Minibinder design against a DUF192 domain-containing protein

The binder covers a surface made of a short, largely nonpolar helical stretch and several loops bearing aromatic and charged side chains. This surface belongs to a DUF192 domain-containing protein from Cyanophyceae, and the binder is a helical miniprotein of 79 residues. All structures and outcomes here are computed, with each effect reflecting how a model rates the predicted interface, and none is measured.

Target sequence: MADPRGQQLAVTAVTTLGGEEIFLEVAATPQQQALGLMYRDALPDDRGMLFPLGRPRPVSFWMKNVPVALDMVFIYNGTVQGIAADVPPCTADPCPTYGPGDQLIDQVIELRAGRAAELGLSEGDEVVIAPL

Starting binder: DELLEKFIRQLKSDFKFFAQQAEDWKEELSKEEFLELFEMFAEMPLEDFLKNGGDEEEGEKAFEKMVEEFEKYLDEVYQ

Folding the sequences together gives this model.
Amino acid sequence: MADPRGQQLAVTAVTTLGGEEIFLEVAATPQQQALGLMYRDALPDDRGMLFPLGRPRPVSFWMKNVPVALDMVFIYNGTVQGIAADVPPCTADPCPTYGPGDQLIDQVIELRAGRAAELGLSEGDEVVIAPL
Amino acid sequence: DELLEKFIRQLKSDFKFFAQQAEDWKEELSKEEFLELFEMFAEMPLEDFLKNGGDEEEGEKAFEKMVEEFEKYLDEVYQ
């Protein structure tokens, strides 16, 4: 039984990464972005969560209350700026944060841990995200 | 004592994380909505504190103080 504290968001976007279609739950509001993948089981291989950030800005993400490891893909203007791979659940406060420092980011995609490597994602790769 | 110290560290970590979002999220949330969001997340470590045998009065006091401090911070952000 899925933990009821986790959110299930509408799949309203898709991207092709490494030749594979990845369907994205979109965390569009601050409330949805704050909760993210907290309390969620591992995502399927063809699923991710998209965090559209509006204005480009430096970002920090964390793994508080996320029970499984994740890959975080930081994107600016359609280009991968950095990847935090195999980010483990936070087991002790304060939770570490992850992000590409001062670089401007306008979108983040979270995937099951290991998925970015399986897809061959690297800094500089183009990412096109389309509405469904 | 050790349990309370852990709880306070959790609250401070939540404060810092939400504060990092403040300049961007103030464009989409009212101050009241932002405060409610913080409260909702601060209830998570409070619940854990109490389930692990933490004293209810100490827990509620620390929780209420942190919420008040975050509200004062938001007053600065939204001024």
């Amino acid at each position: 039984m899925a933990d009821p504290r986790g959110q299930q968001l509408a799949v309203t976007a898709v991207t092709t990464l490494g030749g594979e279609e990845i369907f994205l739950e979109v965390a569009a509001t601050p409330q949805q972005q704050a909760l993210g993948l907290m309390y969620r089981d591992a995502l399927p291989d063809d699923r991710g969560m998209l965090f559209p950030l509006g204005r480009p800005r430096p970002v920090s993400f964390w793994m508080k209350n996320v029970p499984v490891a994740l890959d975080m893909v930081f994107i600016y203007n359609g280009t991968v700026q950095g990847i935090a791979a195999d980010v483990p659940p936070c087991t002790a406060d304060p939770c570490p944060t992850y992000g590409p420092g001062d670089q401007l980011i306008d979108q983040v995609i979270e995937l099951r841990a290991g998925r970015a490597a399986e897809l061959g994602l690297s800094e500089g790769d183009e990412v096109v995200i389309a509405p469904l | 004592d050790e349990l309370l110290e852990k709880f306070i560290r959790q609250l401070k970590s939540d404060f810092k994380f939400f504060a990092q979002q403040a300049e961007d999220w103030k464009e989409e949330l009212s101050k009241e909505e932002f405060l409610e969001l913080f409260e909702m997340f601060a209830e998570m470590p409070l619940e854990d504190f109490l389930k692990n045998g933490g004293d209810e009065e100490e827990g509620e006091k620390a929780f209420e103080k942190m919420v008040e401090e975050f509200e004062k911070y938001l007053d600065e952000v939204y001024q």

Every round makes one or more replacements in the binder and is compared with the parent sequence, the best design up to that point.

Round 1. F41->P is predicted to be very harmful. Binder F41, in helix 2, rests against target A34, L35 and M38, and with proline there the model cannot place the binder reliably. Proline lacks a backbone amide hydrogen and probably disrupts the helix. The parent sequence stays.

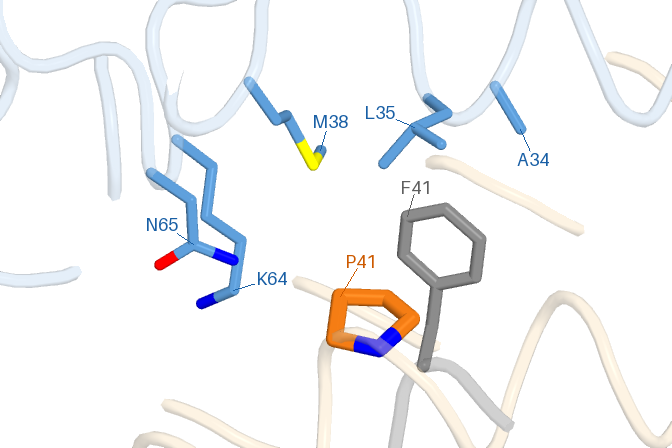
F41->P near target A34, L35 and M38, with the old side chain gray, the new one orange and target residues blue. Only one of the repeated predictions is pictured each time, with dashes for its possible hydrogen bonds; only those that persist from model to model count as bonds in the text.

Round 2. D14->I, in helix 1, is predicted to be very helpful and is carried forward. The aspartate forms a salt bridge with target K64, whereas isoleucine only grazes K64 and W62, and binder F18 loses contact with target A34. These contacts do not explain the gain, though a nonpolar group may suit the space beside the tryptophan ring and lysine stem.

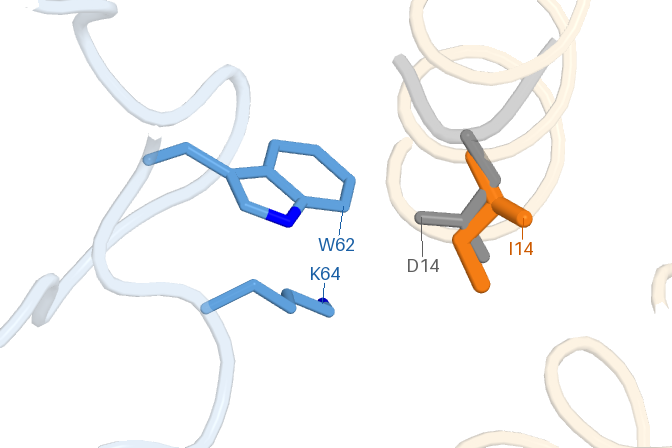
D14->I with target W62 and K64.

Round 3. For D24->Y, the predicted effect is neutral. This helix 1 position gives up a salt bridge to target R57 and lays a ring against R55 and R57, while binder E27 gains a salt bridge to R55. Arginine pairs well with both acids and aromatic rings, so the trade may be even. The parent sequence is unchanged.

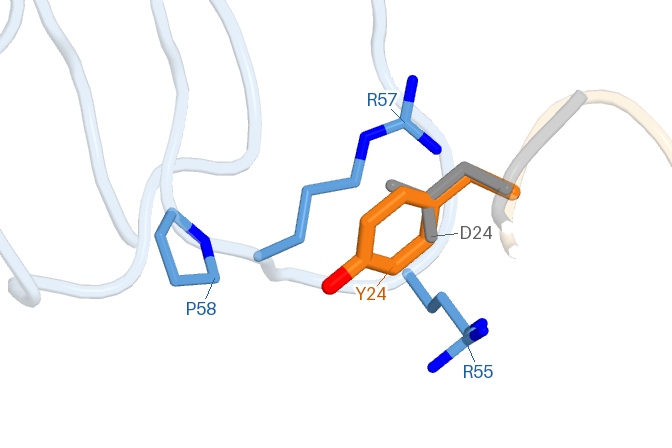
D24->Y with target R55, R57 and P58.

Round 4. The set S13->N/E23->Y/Y73->F is predicted to be very harmful and is dropped. In helix 1, S13 hydrogen-bonds to target D93 and touches P94, but asparagine keeps only the P94 contact. Binder positions 23 and 73 make no lasting contact before or after. The lost bond is a plausible cause, although effects on the binder's fold cannot be excluded.

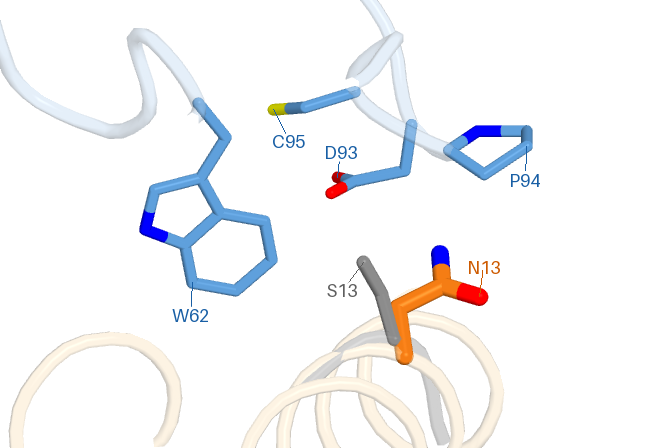
S13->N beside target D93 and P94.

Round 5. S13->D/I14->Q is discarded, as it is predicted to be very harmful. Aspartate trades the hydrogen bond to target D93 for a close approach of like charges. Glutamine puts a polar group at position 14 and only brushes target W62. Either change could contribute.

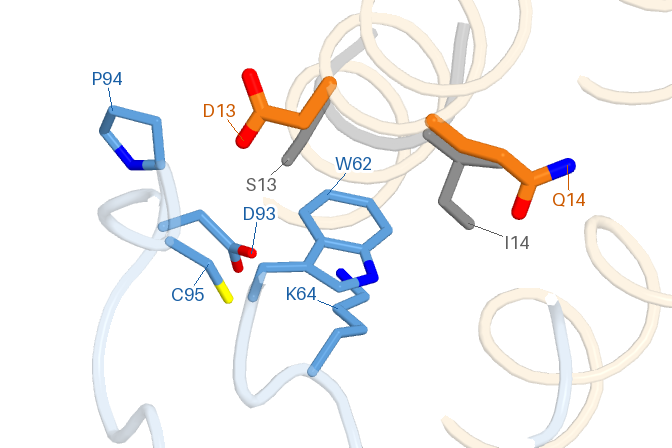
S13->D/I14->Q with target W62, K64, D93 and P94.

Round 6. Together, Q10->E/F17->Y/M44->L are predicted to be harmless, but they do not displace the parent sequence. In helix 1, E10 gains a salt bridge to target K64 while sitting close to the like charge of D93. Y17 keeps the phenylalanine's contacts with target W62 and T97 and adds F61. In helix 2, L44 has a weaker hold on target Y39 than methionine does. Gains and losses may cancel.

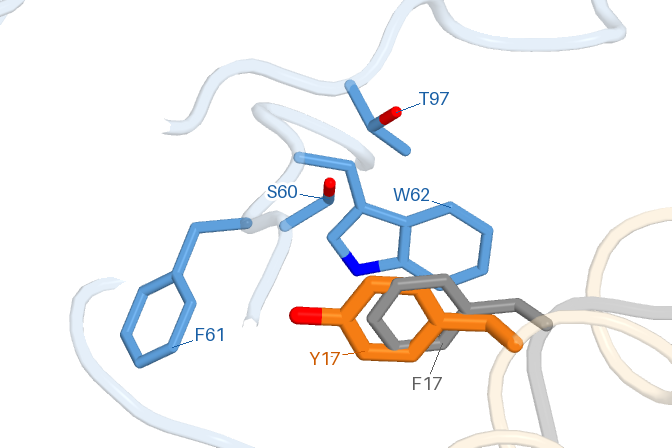
F17->Y among target S60, F61, W62 and T97.

Round 7. Q10->Y/F41->L is predicted to be very harmful. Position 10 leaves target D93 to lie against K64 and hydrogen-bond to N65. Leucine at 41 keeps target M38 but loses A34 and L35. Both sites change, so neither can be blamed alone, and the pair is dropped.

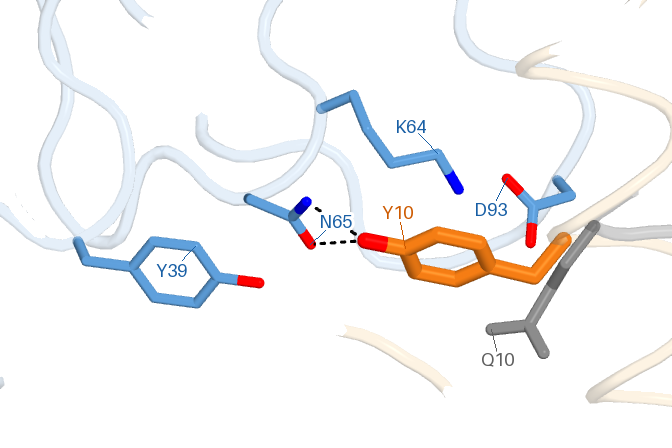
Q10->Y with target Y39, K64, N65 and D93.

Round 8. The prediction for R9->S/E28->R/F41->M is very harmful, and the parent sequence stands. Position 9 skims target D93 either way. R28, at the end of helix 1, stays against target P30 and adds a hydrogen bond to the backbone of A28. However, M41 loses target L35, and binder S13 no longer nestles against D93. An added hydrogen bond evidently does not ensure a better design.

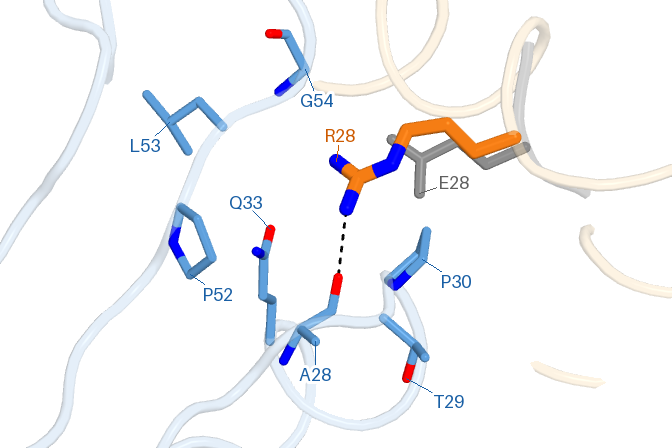
E28->R near target A28, T29 and P30.

Round 9. R9->Q/L37->D is predicted to be very harmful and is not kept. In the parent sequence, R9 hardly reaches target D93, while L37 in helix 2 leans on target Q31. The variant has no dependable modelled position. A likely reason is the cost of shielding aspartate's charge from water where a leucine fits.

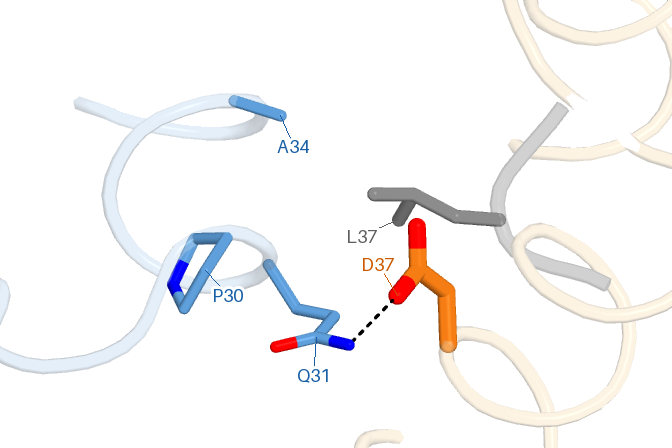
L37->D beside target P30, Q31 and A34.

Round 10. Combining Q10->L/D24->S/F41->V is predicted to be very harmful, so the parent sequence remains. The replacements remove a polar group beside target D93, the salt bridge to R57 and the ring against A34, L35 and M38. The model finds no convincing arrangement of the complex, leaving their separate effects unknown.

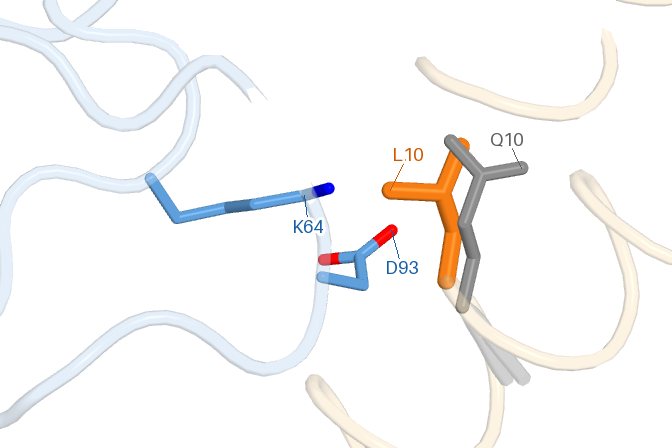
Q10->L with target K64 and D93.

Round 11. Q10->S/L29->M/M44->F is predicted to be helpful and becomes the parent sequence. Where glutamine simply touches target D93, serine hydrogen-bonds to both D93 and K64. M29, in the loop after helix 1, keeps target P30 and adds Q31. F44 keeps target Y39 and adds R5, both good partners for an aromatic ring. Each site gains something, so the credit belongs to the set.

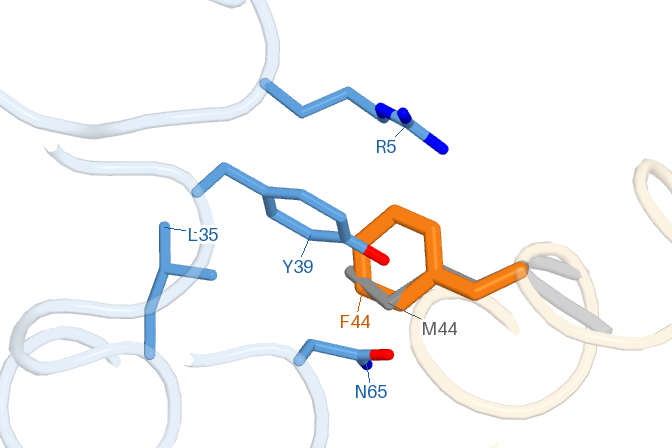
M44->F with target R5, L35, Y39 and N65.

Round 12. K16->A/D24->Y is predicted to be helpful, and both replacements are kept. Position 16 has no stable target contact in either form, while Y24 exchanges salt bridges with target R55 and R57 for packing against them. Since D24->Y alone is neutral in round 3, the gain may depend on alanine's preference for helices or on the replacements adopted since.

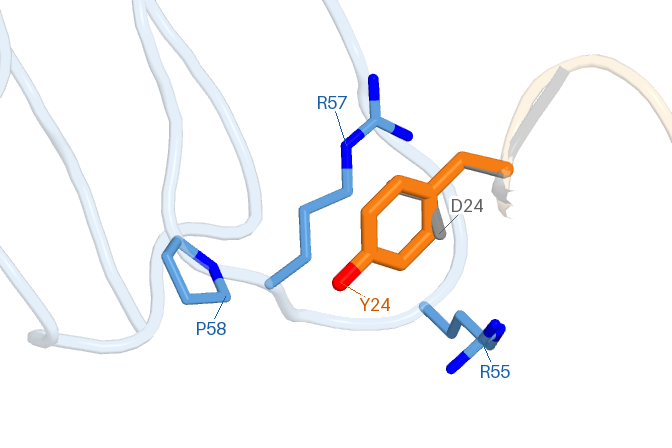
D24->Y beside target R55, R57 and P58.

Round 13. On its own, F41->I is predicted to be harmless, with no gain to carry forward. Isoleucine loses target L35 and only lightly touches A34 and M38, while binder S13 gains contact with target P94. An aromatic ring at 41 thus appears dispensable in this background, which cautions against blaming earlier losses on that position alone.

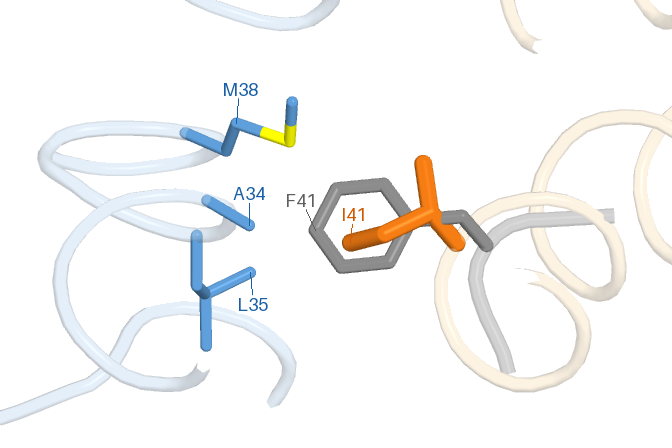
F41->I with target A34, L35 and M38.

Round 14. S10->F/I14->E/F41->V is rejected, being predicted to be very harmful. Phenylalanine cannot make the serine's hydrogen bonds to target K64 and D93, glutamate returns an acid to position 14, and valine shrinks position 41. The binder's placement becomes uncertain. The result fits round 2, where removing an acid from 14 helps, but does not isolate that cause.

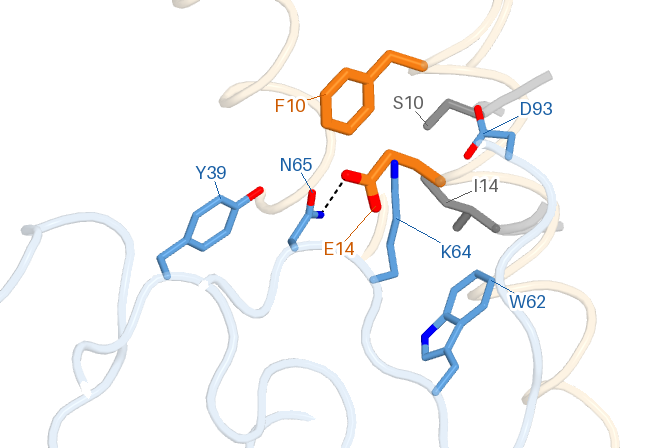
S10->F/I14->E among target W62, K64, N65 and D93.

Round 15. The replacements Q20->L/E32->K/P45->A are predicted to be helpful and enter the parent sequence. Position 20 just brushes target S60 before and after, and positions 32 and 45 make no persistent contact. Binder S10 even loses its hydrogen bond to target D93, and F44 a contact with L35. The contacts do not account for the gain, but removing proline may steady helix 2.

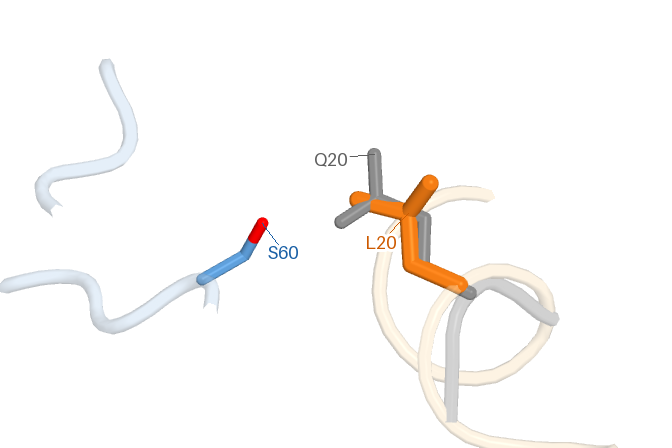
Q20->L beside target S60.

Round 16. F17->L/E27->K/E28->I is predicted to be very harmful and is set aside. In the parent sequence, F17 lies against target S60, W62 and T97, E27 pairs with R55, and E28 touches P30. No trustworthy complex emerges for the variant. Losing the ring beside tryptophan and putting lysine near arginine are both plausible causes.

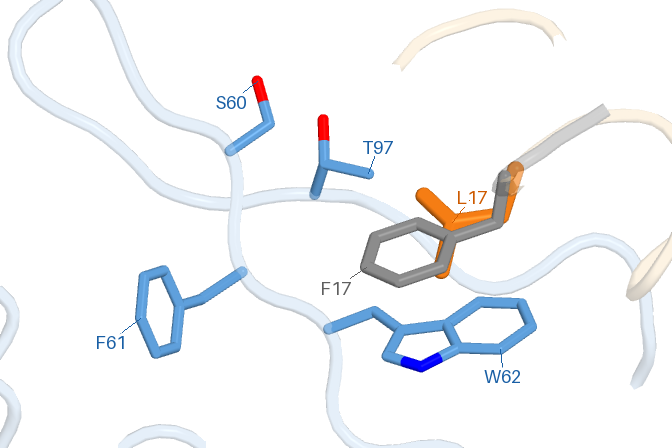
F17->L with target S60, F61, W62 and T97.

Round 17. With Y24->F/E33->D/F44->Y, the predicted effect is very harmful, and nothing is kept. F24 moves from packing against target R55 and R57 to P58 and V59, with a backbone hydrogen bond to R57. Binder W25 loses target P30 and A34, and F17 loses S60. D33 gives up a faint contact with target Q31, while Y44 keeps R5 and Y39. The shift along helix 1 may underlie the loss.

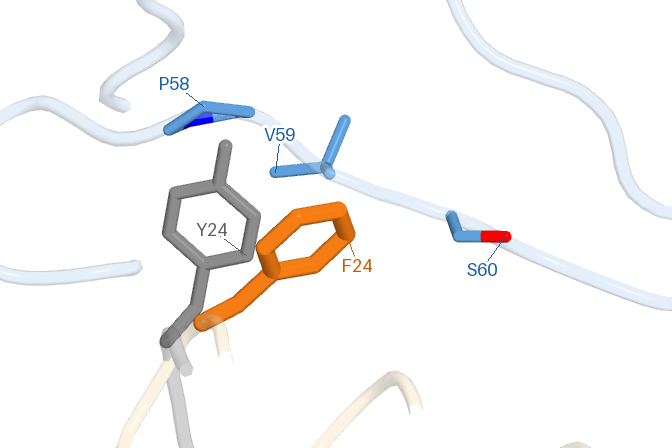
Y24->F near target P58, V59 and S60, with the old binder superimposed on the new pose.

Round 18. M29->Q/F41->Y/F44->L is predicted to be very harmful, leaving the parent sequence in place. Q29 loses target Q31, and L44 loses R5. Y41 hydrogen-bonds to the backbone of target A34 and reaches W62 and K64, but leaves L35. Binder Y24 also loses target R57, and W25 loses P30, suggesting that the new contacts come at the expense of the wider fit.

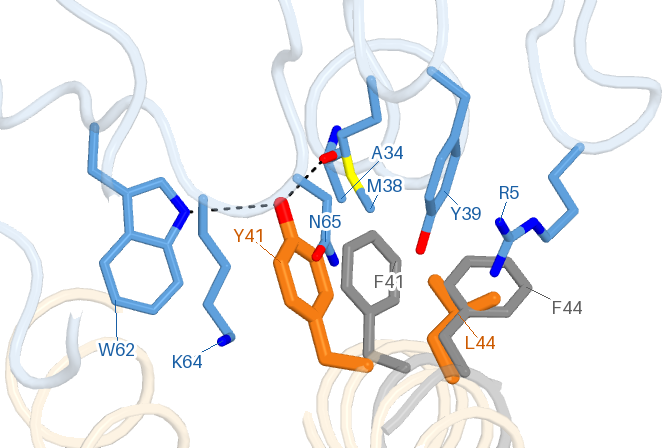
F41->Y/F44->L with target R5, A34, M38, Y39, W62 and K64.

Round 19. F44->Y/E47->F is predicted to be harmless, though not an improvement, and is not adopted. Y44 keeps target R5 and Y39, and position 47 in helix 2 swaps a salt bridge to R5 for ring packing against it. This tolerance suggests that the loss in round 17 comes from the replacements at 24 or 33.

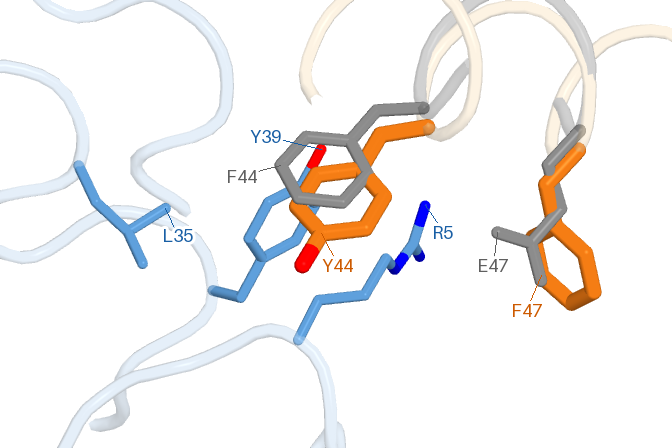
F44->Y/E47->F with target R5, L35 and Y39.

The best design comes from round 15 and is predicted to be far better than the start, with a confidently modelled interface. It carries Q10->S/D14->I/K16->A/Q20->L/D24->Y/L29->M/E32->K/M44->F/P45->A.

Final binder: DELLEKFIRSLKSIFAFFALQAEYWKEEMSKKEFLELFEMFAEFALEDFLKNGGDEEEGEKAFEKMVEEFEKYLDEVYQ

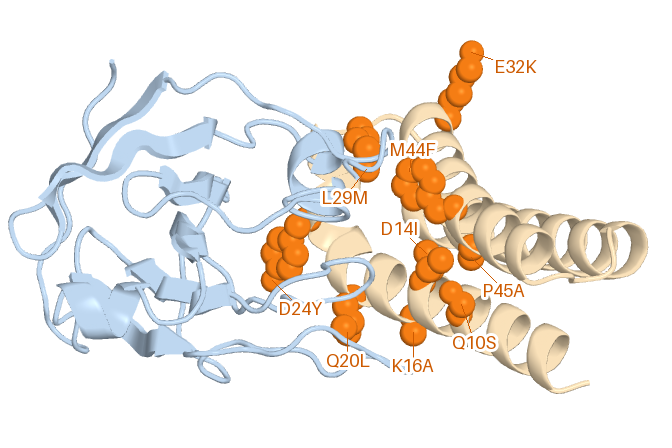
The whole final complex, with the target pale blue, the binder pale orange and side chains that differ from the start as orange spheres.

Along helix 1, the predictions favor small hydroxyl side chains at binder positions 10 and 13, where they hydrogen-bond to target K64 and D93. Isoleucine at 14, against K64, is the clearest single gain. They also favor an aromatic ring at 17 beside target W62, tyrosine at 24 against R55 and R57, and an acid at 27 for R55.

The target's helical stretch, from P30 to the adjoining M38, is best covered by the largely nonpolar binder side chains W25, M29, L37 and F41, with isoleucine tolerated at 41. Position 44 suits phenylalanine or tyrosine against target R5 and Y39. Binder E47 and D48 also pair with R5, although the salt bridge from 47 appears replaceable.

The predictions argue against proline at 41 and an acid at 14. On the weaker evidence of combined replacements, they also discourage bulky nonpolar or aromatic residues at 10, aspartate at 13 or 37, a positive charge at 27, and losing the ring at 17 or the hydroxyl at 24.